# A nanobody against UPF0102 protein A2Z12_06245

A surface that mixes hydrophobic side chains with charges and exposed backbone poses a chemical problem: a binder must cover the greasy parts without leaving buried polar groups unpaired. The target here, UPF0102 protein A2Z12_06245 from unclassified Actinomycetota, presents such a surface to a 114-residue nanobody.

Target sequence: MQASRRHLGAVGESVALGFLSRRGARLVARNLACPCGEIDLLVSVDGLLVAVEVKTRVGGDPADQFTVAKQRAMREAAASLHPRPDRVDLVTVRFDRSGATMRWIRSVL

Starting nanobody: DVQLQESGGGLVQAGGSLRLSCAASGSISSFNLMGWWRQAPGKEREFVARIDSGGAIKLADSVKGRFTISIDSAENTLALQMNRLKPEDTAVYYCFAIKQKLYWGQGTQVTVSS

Numbering runs sequentially along each chain and follows no antibody scheme. All structures and binding changes below are computational predictions, not observations. Each round mutates the parent sequence, the best design so far, and is compared with it.

## CDR1 and CDR2 along the target's strands

Round 1 tests Leu33Gly, which is predicted to be very damaging. The binder's Leu33 rests against target Val28 and Leu49, and the variant has no reliable pose. Removing the side chain probably empties a hydrophobic contact.

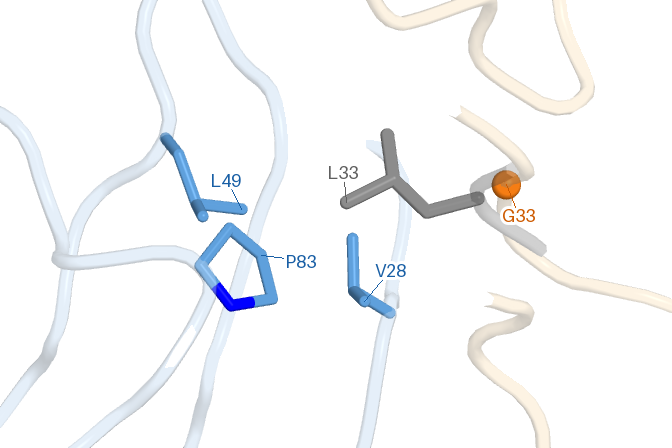
Leu33Gly, overlaid on the parent's pose near target Val28, Leu49 and Pro83, with the old side chain gray, the new residue orange and the target blue. Throughout, dashed lines are the polar contacts of just the one model drawn; the text goes by what most predictions agree on, which may be fewer bonds.

Round 2 combines Asn32Val and Arg50Ile and ranks far lower. In the parent, Asn32 hydrogen-bonds to the backbone of target Val28, while Arg50 bonds to target Gly47's backbone and pairs with target Asp86. Aliphatic side chains cannot make these bonds, and no convincing pose emerges, but either mutation could be responsible.

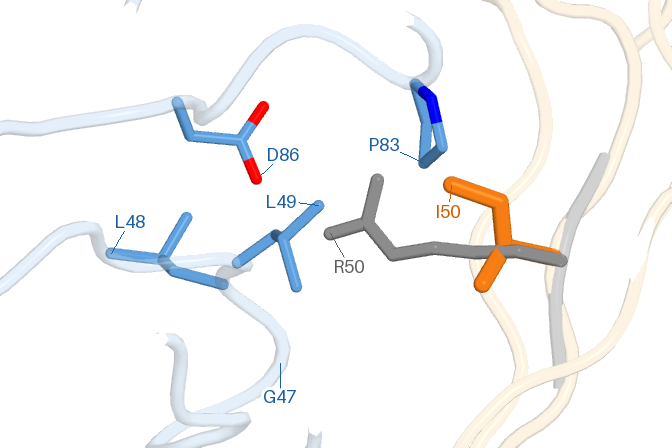
Arg50Ile, overlaid on the parent's pose near target Gly47, Leu49, Pro83 and Asp86.

With Phe31Leu and Lys58Arg, round 3 ranks about level, so the pair is tolerated but not kept. Neither residue at binder position 31 contacts the target steadily, and arginine preserves the salt bridge to target Asp86. The binder's Asn32 stops packing against target Leu27.

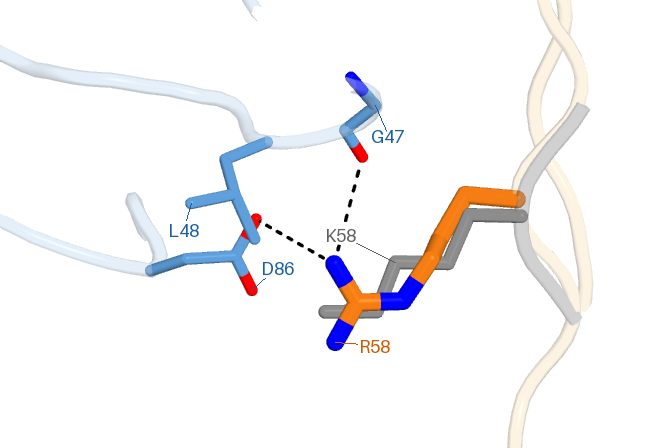
Lys58Arg beside target Gly47, Leu48 and Asp86.

## The margins of CDR2 and CDR3

Ser53Glu with Leu102Met, in round 4, is far inferior by the score. Ser53 only grazes target Arg26, and Leu102 only brushes target Leu32, His82 and Pro83. The variant's placement is uncertain, and these faint contacts do not explain the drop.

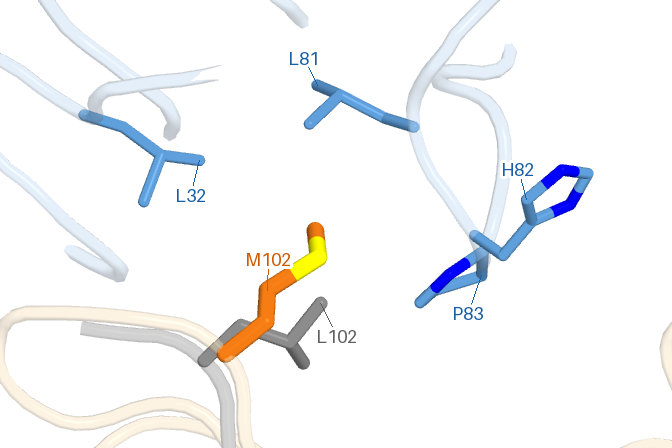
Leu102Met near target Leu32, Leu81, His82 and Pro83.

In round 5, Gly54Asp and Lys101Glu are expected to hurt badly. Gly54 sits at the edge of target Arg26, and Lys101 at the edge of target Leu32. An acid near arginine might seem attractive, but there is no dependable pose to support such a pairing.

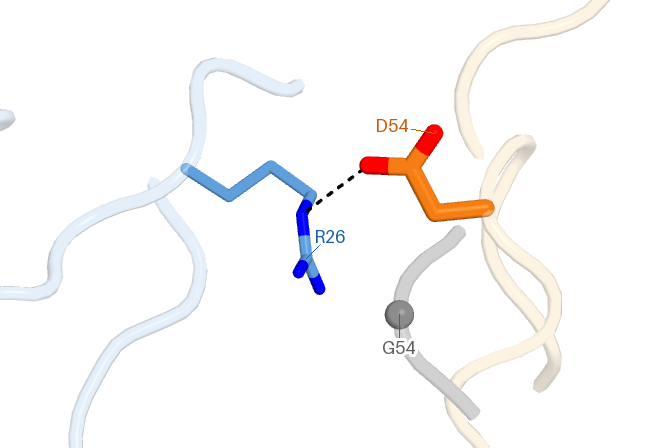
Gly54Asp near target Arg26.

Round 6 pairs Gly54Pro with Leu102Asp and ranks much lower, with no settled pose. Both original residues make only marginal contact. Proline may restrict a loop that needs glycine's flexibility, though its effect cannot be separated from the aspartate's.

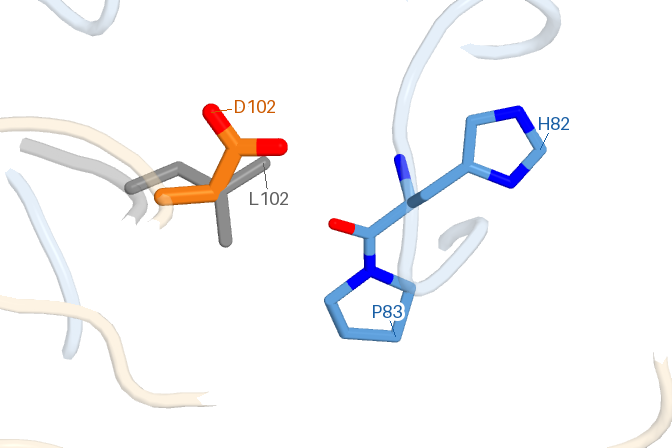
Leu102Asp near target His82 and Pro83.

## Around target His82 and Pro83

Phe96Trp and Leu102Lys are predicted to be damaging in round 7. The binder's Phe96 lies against target Pro83, whereas the variant cannot be placed reliably. A larger ring might crowd that spot, or lysine might suit the neighborhood of target His82 poorly.

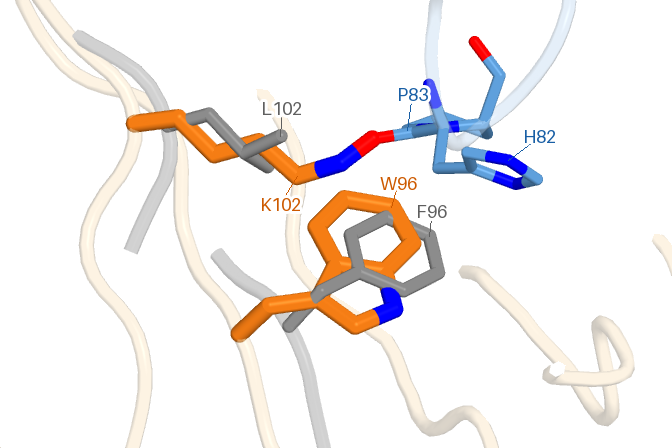
Leu102Lys and Phe96Trp near target His82 and Pro83.

Round 8 brings Phe96Asn and Leu102Glu, which rank higher and enter the parent sequence. Asn96 trades packing on target Pro83 for a hydrogen bond to the backbone of target His82. Glu102 lies against target Leu81 and His82, bonding to both the histidine's backbone and its side chain.

The interface shifts elsewhere too. The binder's Leu33 reaches target Pro83, Ile98 meets target Leu32, and Gln100 forms a backbone-to-backbone bond with target Ala33. Arg50 and Lys58 lose their salt bridges to target Asp86, and Asp52 no longer packs on target Ser44. The new contacts apparently outweigh these losses, though neither mutation can take sole credit.

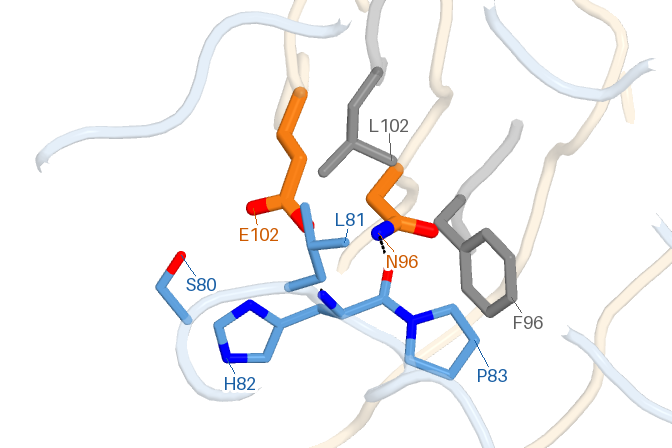
Leu102Glu and Phe96Asn beside target Ser80, Leu81, His82 and Pro83.

Arg50Tyr, alone in round 9, is far superior by the score and is carried forward. Having lost its salt bridge, Arg50 simply packs on target Pro83, as the tyrosine now does. An aromatic ring plausibly fits proline better and avoids an unpaired charge.

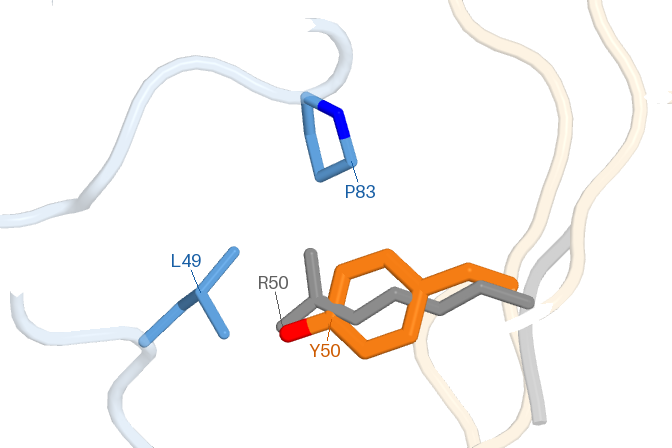
Arg50Tyr beside target Leu49 and Pro83.

Round 10 tries Glu102Leu, and it ranks far lower. Leucine cannot reproduce the glutamate's hydrogen bonds to target His82, and the pose becomes uncertain. This single reversion shows that glutamate matters to the prediction in the current parent.

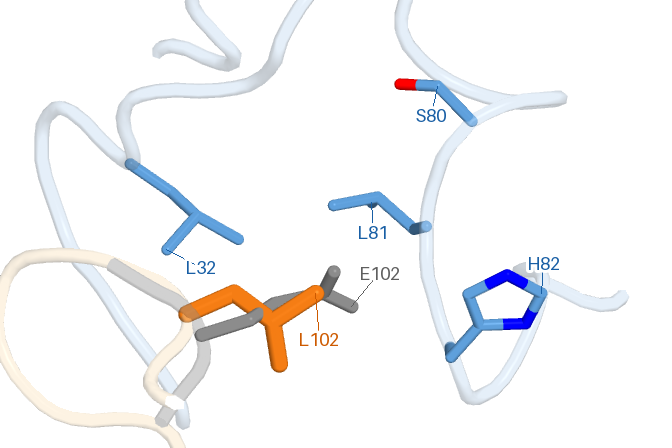
Glu102Leu near target Leu32, Ser80, Leu81 and His82.

## The hydrophobic patch and its borders

Leu33Asp is expected to hurt severely in round 11. The binder's leucine now spans target Val28, Leu49 and Pro83, and no trustworthy pose survives its replacement. Burying a carboxylate among those nonpolar groups would probably be costly.

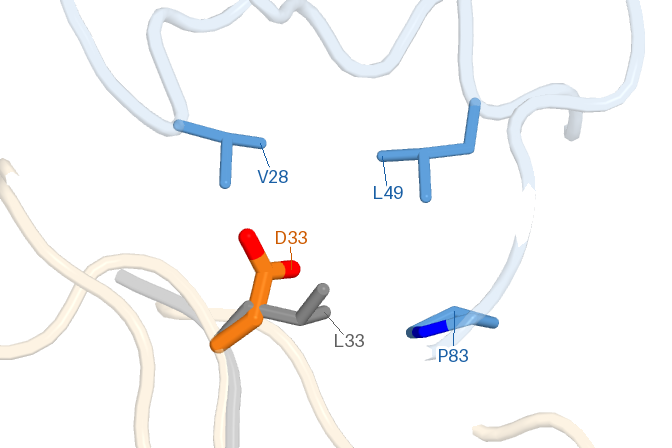
Leu33Asp, overlaid on the parent's pose near target Val28, Leu49 and Pro83.

Round 12, Tyr50Val with Gly54Tyr, is inferior by the score. Tyr54 gains packing on target Arg26, but Val50 loses steady contact with the target, probably being too short to reach its Pro83. Hydrogen bonds from the binder's Asn32 to target Leu27's backbone and from Asp52 to target Ser44 also disappear.

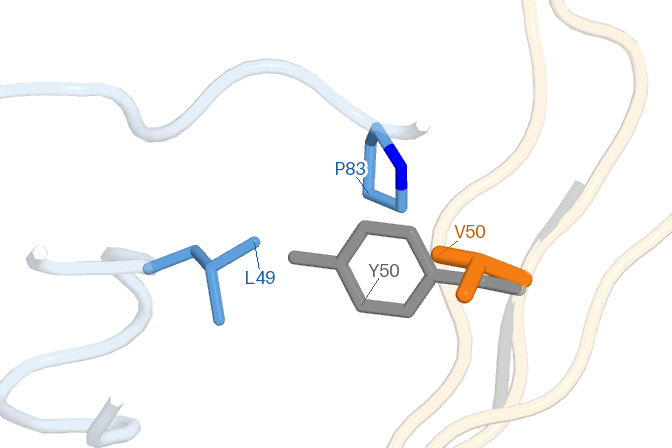
Tyr50Val near target Leu49 and Pro83.

Ile98Val and Lys101Phe rank lower in round 13. Val98 still meets target Leu32, and Phe101 turns a glancing touch on target Ala33 into packing. However, the binder's Leu33 leaves target Pro83 and Asn96 loses its bond to target His82, suggesting that a local gain comes at the expense of the wider fit.

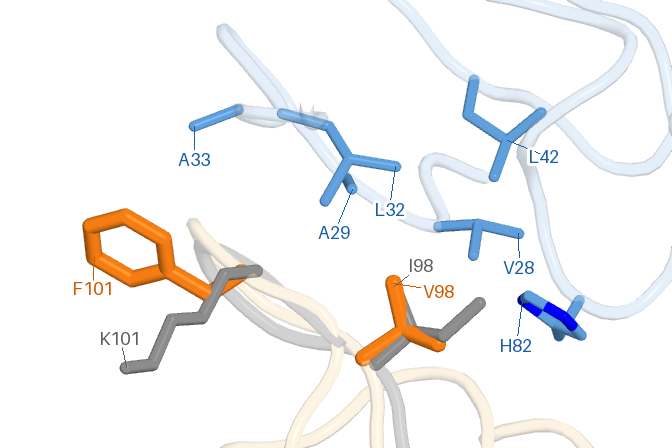
Ile98Val and Lys101Phe among target Val28, Leu32, Ala33, Leu42 and His82.

Round 14 applies Leu33Gly to the current parent, and the predicted damage is large. Glycine has nothing to set against target Val28, Leu49 and Pro83, and the pose is unresolved. The need for a hydrophobic side chain here seems to outlast the rearrangement of the interface.

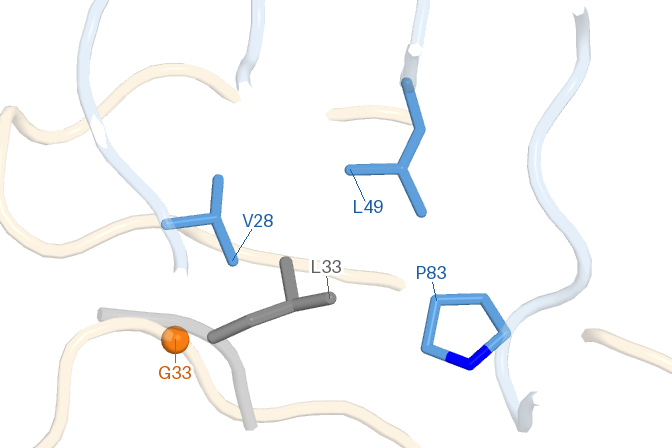
Leu33Gly near target Val28, Leu49 and Pro83.

## CDR3 between target Leu32 and His82

In round 15, Ile98Val plus Glu102Ser ranks far lower, without a credible pose. Ile98 normally packs on target Leu32, and Glu102 bonds to target His82. Serine can hydrogen-bond but may lack the reach; the smaller valine could also contribute.

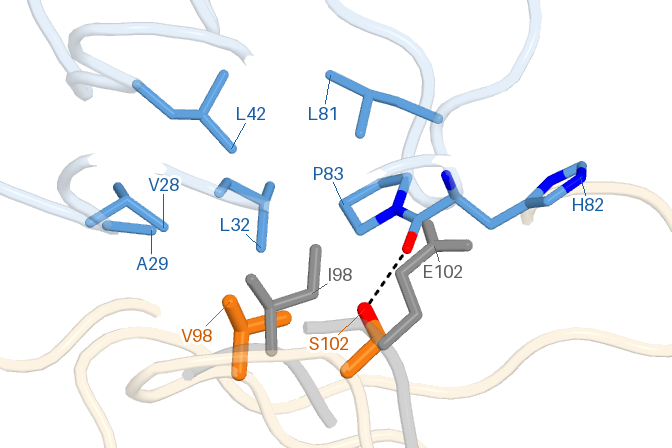
Glu102Ser and Ile98Val near target Leu32, Leu42, Leu81, His82 and Pro83.

Lys101Phe with Glu102Asn proves far inferior by the score in round 16, and the pose is again doubtful. Lys101 only skims target Leu32 and Ala33, so losing the glutamate's hold on target His82 is the likelier cause. Asparagine is shorter and uncharged, although this pair does not isolate its effect.

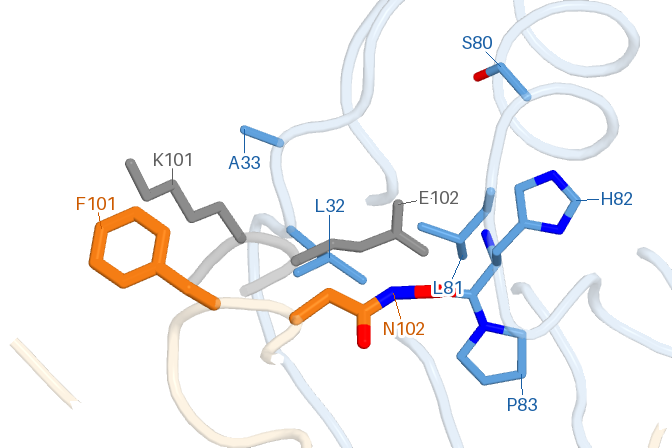
Glu102Asn and Lys101Phe near target Leu32, Ala33, Leu81 and His82.

## CDR1 beside target Leu27 and Val28

Round 17 introduces Ser29Asp and Asn32Gly, which are predicted to be advantageous and are kept. Binder position 29 makes no steady contact before or after. Gly32 gives up the asparagine's bonds to the backbone of target Leu27 and Val28 and hardly touches the valine, while Ile98 gains packing on target Leu42. The loops may settle more comfortably, but the contacts do not clearly explain the gain or assign it to either mutation.

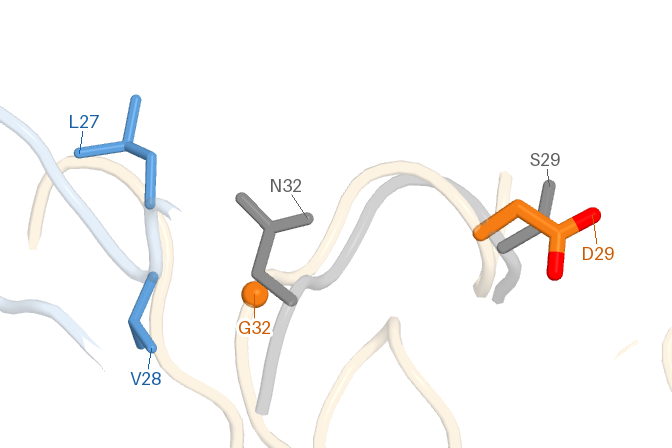
Asn32Gly and Ser29Asp, with target Leu27 and Val28.

## What the target wants

The best design overall carries Ser29Asp, Asn32Gly, Arg50Tyr, Phe96Asn and Leu102Glu. It ranks far higher than the start and has a confidently modelled interface.

Final nanobody: DVQLQESGGGLVQAGGSLRLSCAASGSIDSFGLMGWWRQAPGKEREFVAYIDSGGAIKLADSVKGRFTISIDSAENTLALQMNRLKPEDTAVYYCNAIKQKEYWGQGTQVTVSS

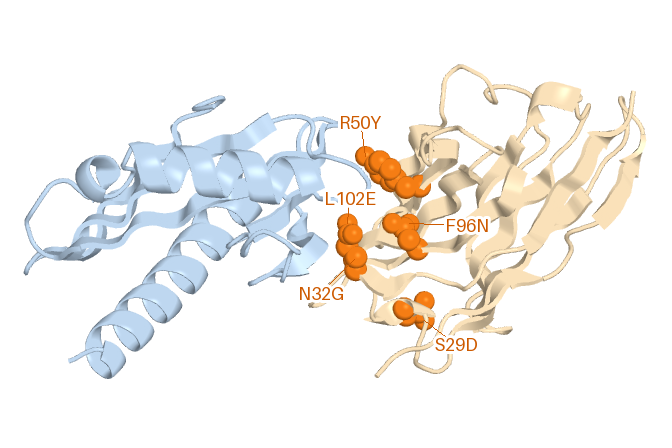
The final complex, with the target pale blue, the binder pale orange and side chains that differ from the start as orange spheres.

The predictions favor a hydrophobic center: leucine at binder position 33 against target Val28, Leu49 and Pro83, and tyrosine at 50 against the same proline. Ile98 covers target Leu32 and Leu42, while framework Trp37 and Trp104 lie against target His82.

They also favor polar partners for that histidine, above all a long, acidic glutamate at binder position 102, with Asn96 bonding to the histidine's backbone. In the final model, Gln100 pairs with the backbone of target Ala33, Asp52 engages target Arg26 and Ser44, and Lys58 again bridges to target Asp86. Asp29 and Gly32 are supported only as a pair.

The predictions argue against removing or charging the side chain at binder position 33 and against giving up Glu102. Shortening Tyr50 or Ile98 and replacing Gly54 or Lys101 also look unfavorable, though these were tested only alongside other mutations.